User: A phenylalanine on the N-terminal strand of YdaF, a putative ribosomal N-acetyltransferase from Vibrio, lies against a 69-residue minibinder.

Target sequence: MIDFELTESSLLMNEVLALVPVRRSDAPVIQKLANDPLIASTSLSIQYPLPAGWAKEWIEHLDQDRQSGHGITFTIQRRHDHQVMGVVSLLDINYRFENAELAYWLGKPFRGNGYATQATRLAVNYGFSRLALHRIYAFFLTHNLNSEKVLQRLGMRYEGELRQHIKKDGVFMNSGIYGVLADEFS

Starting binder: ERHFFIRIRVDDERGEREFYLHLRVKDPSESDRGQFRALYDRLRRNGIHLRDLPPEVQRLLRRFLDDVD

Modelled complex:
Amino acid sequence: MIDFELTESSLLMNEVLALVPVRRSDAPVIQKLANDPLIASTSLSIQYPLPAGWAKEWIEHLDQDRQSGHGITFTIQRRHDHQVMGVVSLLDINYRFENAELAYWLGKPFRGNGYATQATRLAVNYGFSRLALHRIYAFFLTHNLNSEKVLQRLGMRYEGELRQHIKKDGVFMNSGIYGVLADEFS
Amino acid sequence: ERHFFIRIRVDDERGEREFYLHLRVKDPSESDRGQFRALYDRLRRNGIHLRDLPPEVQRLLRRFLDDVD
Repeated sequence: MIDFELTESSLLMNEVLALVPVRRSDAPVIQKLANDPLIASTSLSIQYPLPAGWAKEWIEHLDQDRQSGHGITFTIQRRHDHQVMGVVSLLDINYRFENAELAYWLGKPFRGNGYATQATRLAVNYGFSRLALHRIYAFFLTHNLNSEKVLQRLGMRYEGELRQHIKKDGVFMNSGIYGVLADEFS
Repeated sequence: ERHFFIRIRVDDERGEREFYLHLRVKDPSESDRGQFRALYDRLRRNGIHLRDLPPEVQRLLRRFLDDVD
């Protein structure tokens, strides 16, 4: 069996920003942006202060996920100056069940400008239109109200709370889950 | 099952363009020849040459298609 999709990059951009598959040359900017206590507090794998060389190793892991088909990660780039502002990912891609997890973060200077909503909308559209996914879902820690607002603006529906689902720094935390189906997304 | 997410840049008379290829392959056989042909023709129509692809993908296309560059 062989199956393919070829997409011109215009599908991965709007007038304001573009999604560009993460590259090894992104490591310095990702290292700087990911070194952030807010990102660390909402991630299983990111800590603060961020260890030296973390971004290089992380990108190598992302390349392995991409090659295996289990994930794809894009940098979020502002079009007018090409500034890398954060990342957005489709993770745990399940081709049998046609679903994937949406995850994202923005660097501190770029929050509060609507960039997360725009970037996640482009990524969700890519997942539905090019990967033929049926469902995209996202987790958030229930104290992270800004992340929840982004999911709501995407038109995702709240599906429940996973009690004490995350253990971080010895503390159990609740996570919420949102989802959207391909025929609901516009 | 193998998945390839390939970034392809083309700079020709139509200008600079960029493409993302998602390719899924599981136990390919001669019955897949038509789909390999479709992939090659789609790449060619977009100005993408075989040499622009990773070596493993190049070998897959050459394995099933006799007349590709």

How do they meet?

Reply: The binder's second strand pairs with target residues 1 to 9, while its first helix covers target Ile2, Phe4 and Leu6. All structures and outcomes here are computed, and none has been checked by experiment.

User: What does Gln35Gly do to the binder?

Reply: It is level with the baseline by the score and is not kept. Helix residue Gln35 rests on target Ile2, whereas glycine only grazes Ile2 and Phe4, so that side chain seems dispensable.

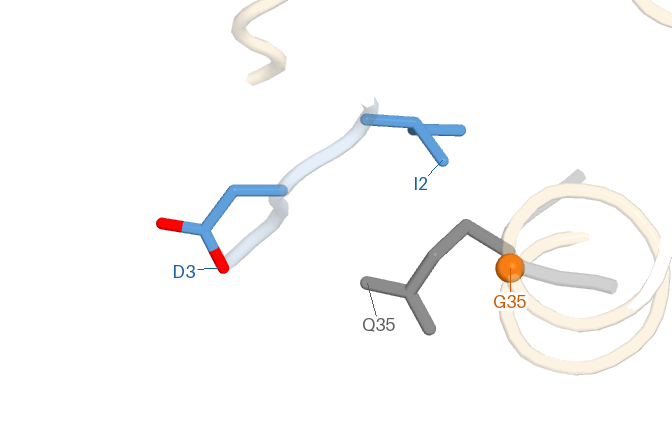
Gln35Gly near target Ile2 and Asp3, with the old side chain gray, the new one orange and target residues blue. The close-ups each come from a single predicted structure, whose polar contacts are dashed; the text counts only contacts that most of the models share.

User: And Phe5His+Gln35Trp+Arg42Ile?

Reply: Another tie, so the baseline stays. The pose shifts, and first-strand position 5 loses target Arg66, Gly69 and Ile72. In the helix, Trp35 adds contact with target Phe4, while Ile42 retains Phe4 and Leu6 but lacks arginine's hydrogen bond. Gains and losses may cancel.

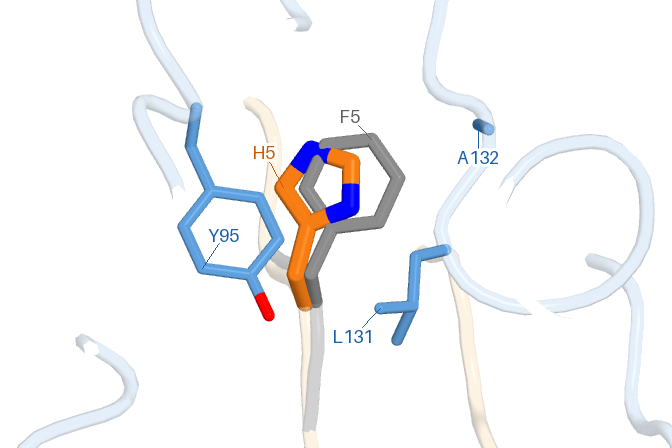
Phe5His with target Tyr95, Leu131 and Ala132, the old binder overlaid on the new pose.

User: What about Leu21Phe+Arg24His?

Reply: The pair is inferior by the score and is dropped. On the pairing strand, Leu21 touches target Phe4 and Leu6, and Arg24 forms a salt bridge with target Asp3. The variant has no reliable placement, so crowding and lost charge are only guesses.

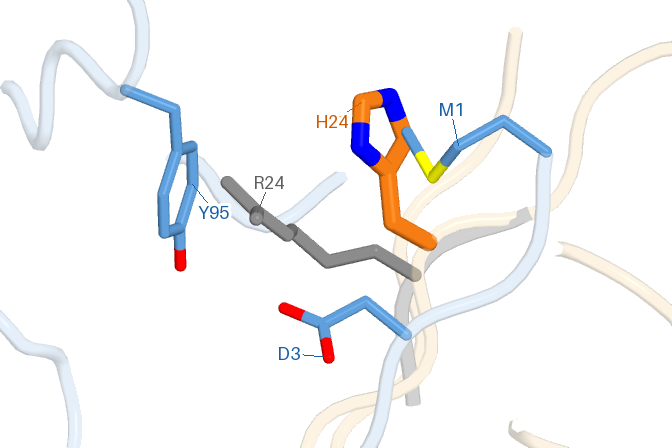
Arg24His overlaid on the earlier pose, with target Met1, Asp3 and Tyr95.

User: Val25Tyr?

Reply: Also inferior, and discarded. Val25, on the same strand, just brushes target Met1. With tyrosine the predicted placement is uncertain; perhaps the ring is too bulky here.

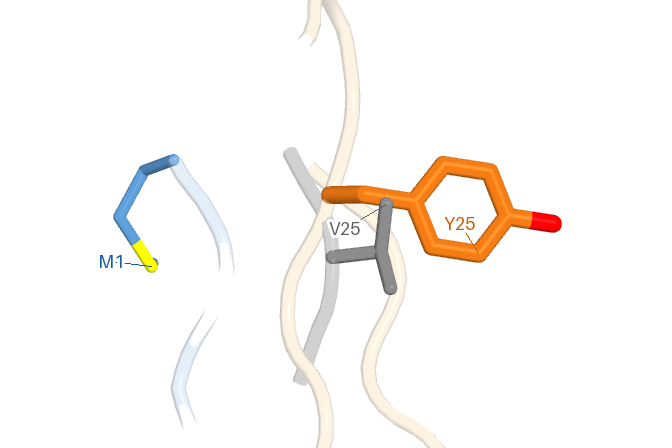
Val25Tyr overlaid on the earlier pose, with target Met1.

User: How does Phe5Pro fare?

Reply: The score is about unchanged, and the baseline stands. Proline gives up the contacts with target Arg66, Gly69 and Ile72 and only skims Arg23. A new backbone bond from binder Glu18 to target Ser10 may compensate.

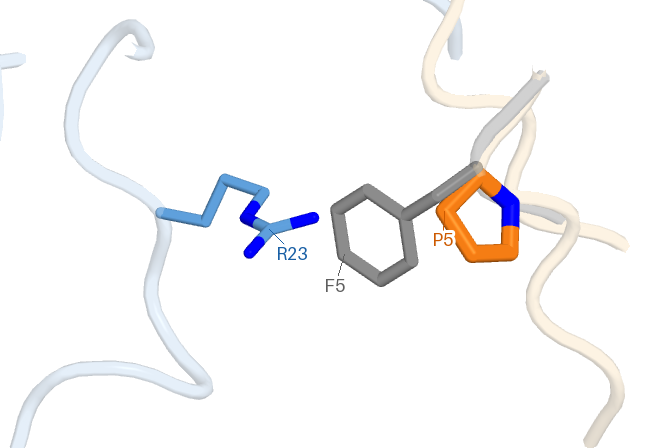
Phe5Pro with target Arg23, the old binder overlaid on the new pose.

User: And Tyr20His?

Reply: It is superior by the score and becomes the baseline. The smaller ring on the pairing strand keeps the backbone bond to target Thr7 and contact with Ser9 and Pro21, but leaves Leu12. Binder Arg9 also no longer sits close to target Arg23, which may ease repulsion.

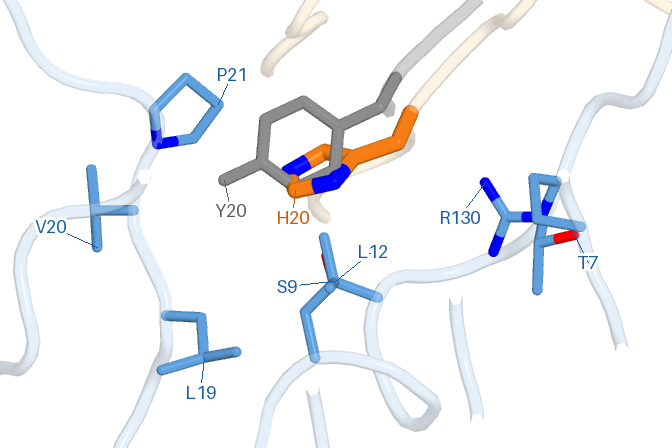
Tyr20His among target Thr7, Ser9, Leu12, Pro21 and Arg130.

User: What does Arg7Pro do?

Reply: It scores about the same and is not kept. First-strand Arg7 only grazes target Pro21 and Arg23, and proline finds no lasting partner, so little is at stake in this pose.

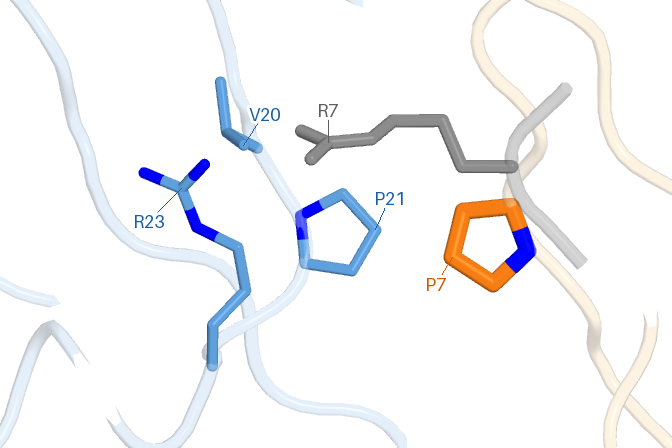
Arg7Pro near target Val20, Pro21 and Arg23.

User: Glu18Phe?

Reply: Level again, leaving the baseline alone. Both residues pair through the backbone with target Ser9. Phenylalanine loses a second hydrogen bond there, and its ring gains nothing.

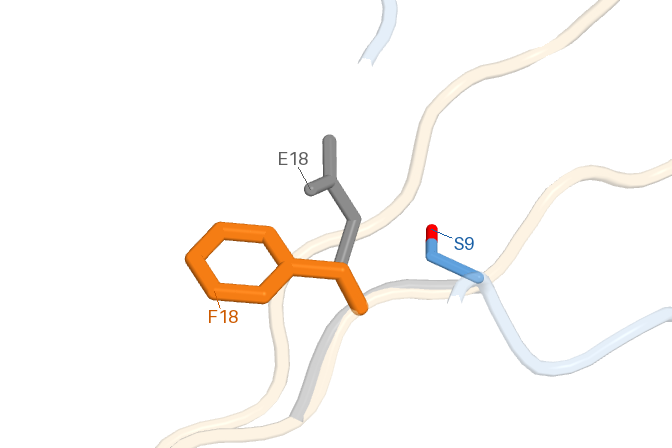
Glu18Phe with target Ser9, the old binder overlaid on the new pose.

User: What about Phe5Asn+Arg7Pro+Glu18Phe?

Reply: This combination is superior by the score, and all three carry forward. The pose shifts: Pro7 now nestles among target Leu12, Pro21, Ile72, Phe74 and Tyr126, and Phe18 lies on target Met13 and Ala18, nonpolar surfaces that suit both. Asn5 keeps target Leu131 but loses the bond to Arg66. Binder Arg9 and Asp11 gain hydrogen bonds to target Gln77 and His82, respectively. Neither Pro7 nor Phe18 helps alone and Asn5 is not tested alone, so the credit is shared.

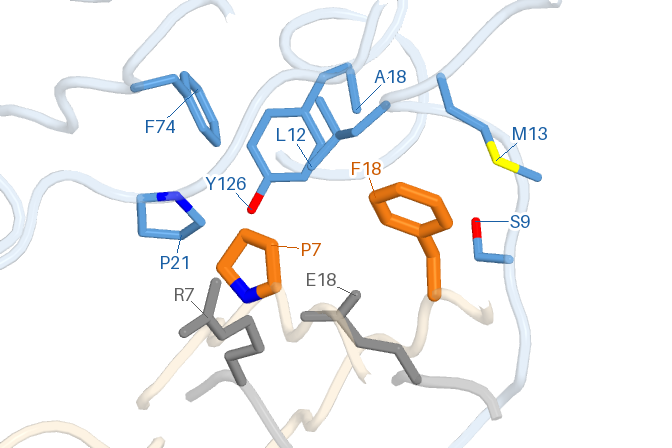
Glu18Phe and Arg7Pro with target Leu12, Met13, Ala18, Pro21, Phe74 and Tyr126.

User: And Ala38Glu?

Reply: The score hardly moves, so alanine stays. Either helix residue touches target Phe4, and the added charge finds no partner.

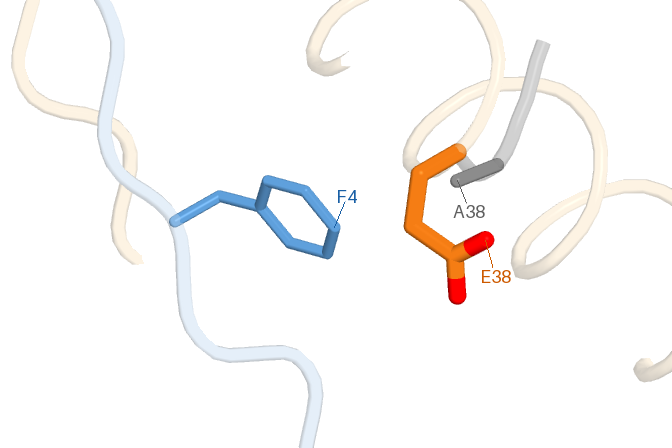
Ala38Glu beside target Phe4.

User: How does Asp27Gly+Pro55Arg do?

Reply: It is superior, giving a new baseline. Loop position 27 grazes target Met1 either way. In the second helix, Pro55 only brushes target Arg66, whereas Arg55 forms a salt bridge with target Asp63, despite nearby Arg24. That may outweigh the lost bridge from binder Glu56 to target Arg66, though neither mutation is isolated.

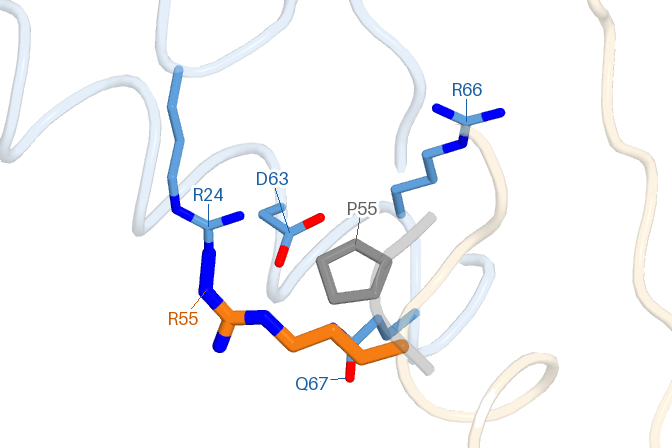
Pro55Arg with target Arg24, Asp63, Arg66 and Gln67.

User: His22Lys?

Reply: The score rates it superior, and it joins the baseline. Both residues make the same backbone pairing with target Glu5. A positive charge near that acid could help, but the contacts do not explain the gain.

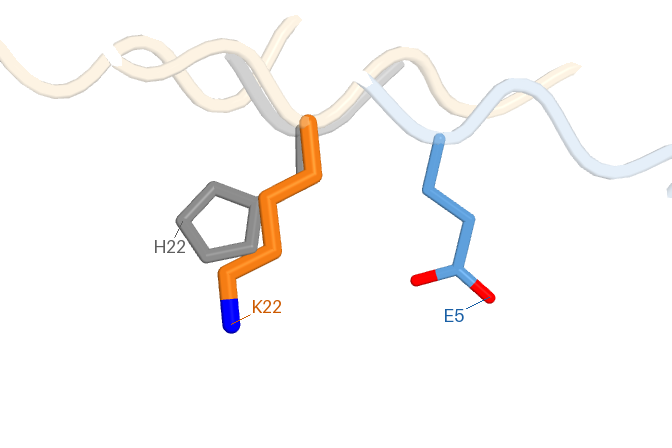
His22Lys beside target Glu5.

User: What about Glu16Leu?

Reply: It is far inferior by the score and is rejected. Second-strand Glu16 forms a salt bridge with target Arg79, while leucine has no stable contact. New contacts elsewhere, including binder Asn5 with target Tyr95, apparently cannot replace that charge pair.

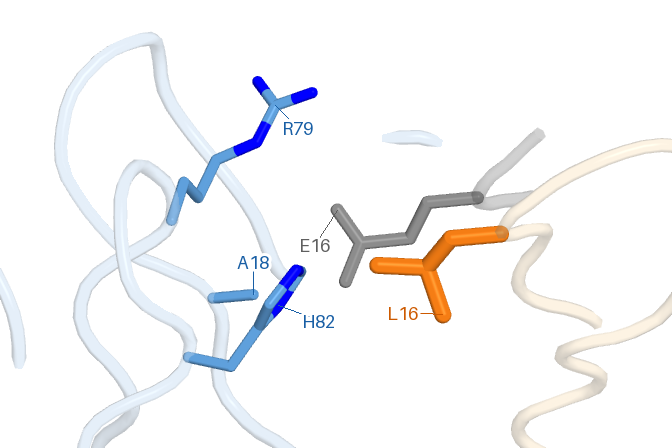
Glu16Leu near target Ala18, Arg79 and His82.

User: And Arg9Ala+Gln35Gly+Asp52Met?

Reply: Far inferior too, so none is kept. Ala9 loses arginine's contact with target Val20 and hydrogen bond to Gln77. Gly35 loosens contact with target Ile2, and loop position 52 stays marginal near target Arg66. Since Gln35Gly is neutral on the starting design, losing Arg9 is the likeliest cause, though unproven.

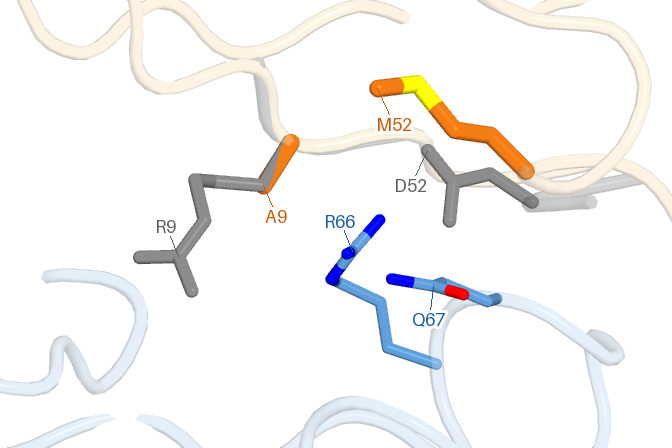
Arg9Ala and Asp52Met with target Arg66 and Gln67, the old binder overlaid on the new pose.

User: How does His20Asn fare?

Reply: By the score it is inferior, so histidine remains. In the current pose, His20 leans on target Tyr126 and Arg130. Asparagine keeps Arg130 and the backbone bond to Thr7 but loses Tyr126, suggesting that the ring contact matters.

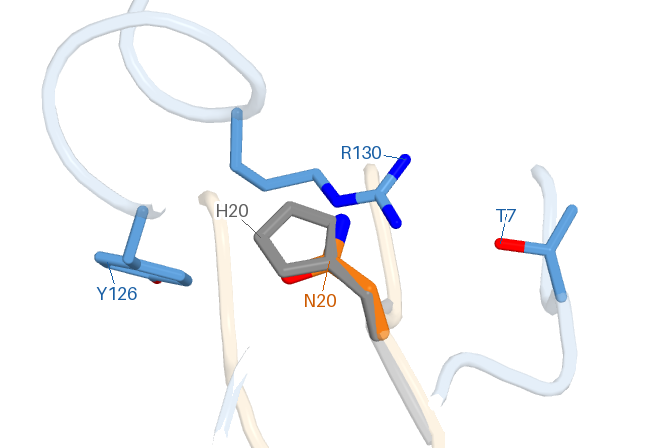
His20Asn with target Thr7, Tyr126 and Arg130.

User: Phe18Leu+His20Asp+Gln35Arg?

Reply: The set is far inferior, and the baseline holds. Leu18 trades target Ala18 for Leu12. Asp20 gains hydrogen bonds to target Ser9 and Tyr126 and a salt bridge with Arg130, while Arg35 bridges to target Asp3. However, binder Pro7 loses target Tyr126, binder Arg2 loses target Gln67, and binder Glu16 loses target Arg79. Those losses may outweigh the new bonds, but no single mutation can be blamed.

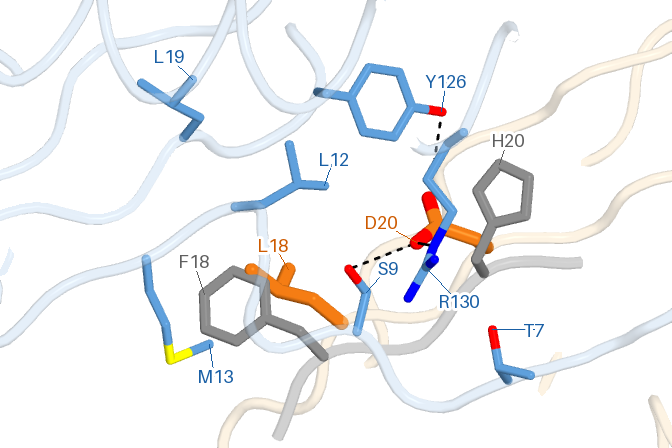
His20Asp and Phe18Leu with target Ser9, Leu12, Met13, Tyr126 and Arg130.

User: What does Ala38Glu do on this baseline?

Reply: It ties again and is not adopted. Contact with target Phe4 persists, and a new backbone bond between binder Gly27 and target Met1 brings no clear benefit.

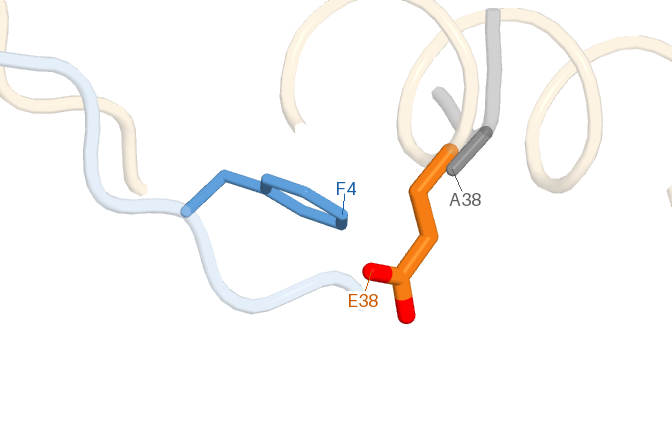
Ala38Glu against target Phe4.

User: Which design is best overall?

Reply: The one carrying Phe5Asn+Arg7Pro+Glu18Phe+Tyr20His+His22Lys+Asp27Gly+Pro55Arg. It is far superior to the start by the score, with a confidently predicted interface.

Its sequence: ERHFNIPIRVDDERGERFFHLKLRVKGPSESDRGQFRALYDRLRRNGIHLRDLPREVQRLLRRFLDDVD

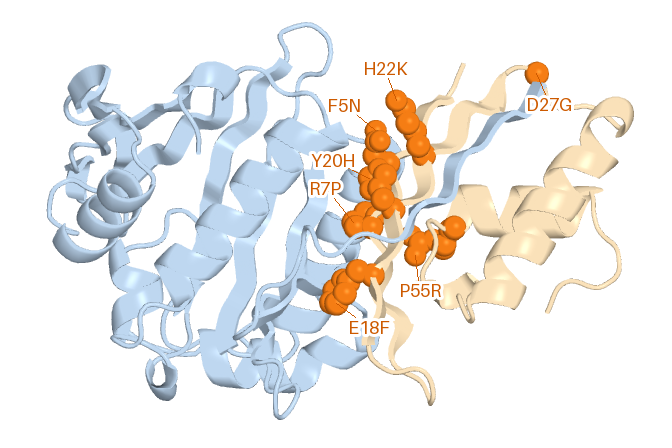
The whole final complex, with the target pale blue, the binder pale orange and changed side chains as orange spheres.

User: What does this target want from a binder?

Reply: The predictions favor a strand, binder positions 18 to 26, paired with the target's N-terminal backbone. Nonpolar binder residues Phe19, Leu21, Leu23, Phe36, Leu39 and Ile48 cover target Ile2, Phe4 and Leu6. Binder Pro7 and Phe18, introduced with Asn5, occupy the nonpolar patch around target Leu12 and Met13. Histidine is preferred to tyrosine or asparagine at binder position 20, and lysine to histidine at 22.

Around this core, they favor an acid at binder 16 for target Arg79, probably arginine at 9 for target Gln77, and possibly arginine at 55 for target Asp63. Binder positions 35 and 38 look tolerant. The predictions argue against tyrosine at 25, Leu21Phe together with Arg24His, and adding polar bonds at the expense of established contacts.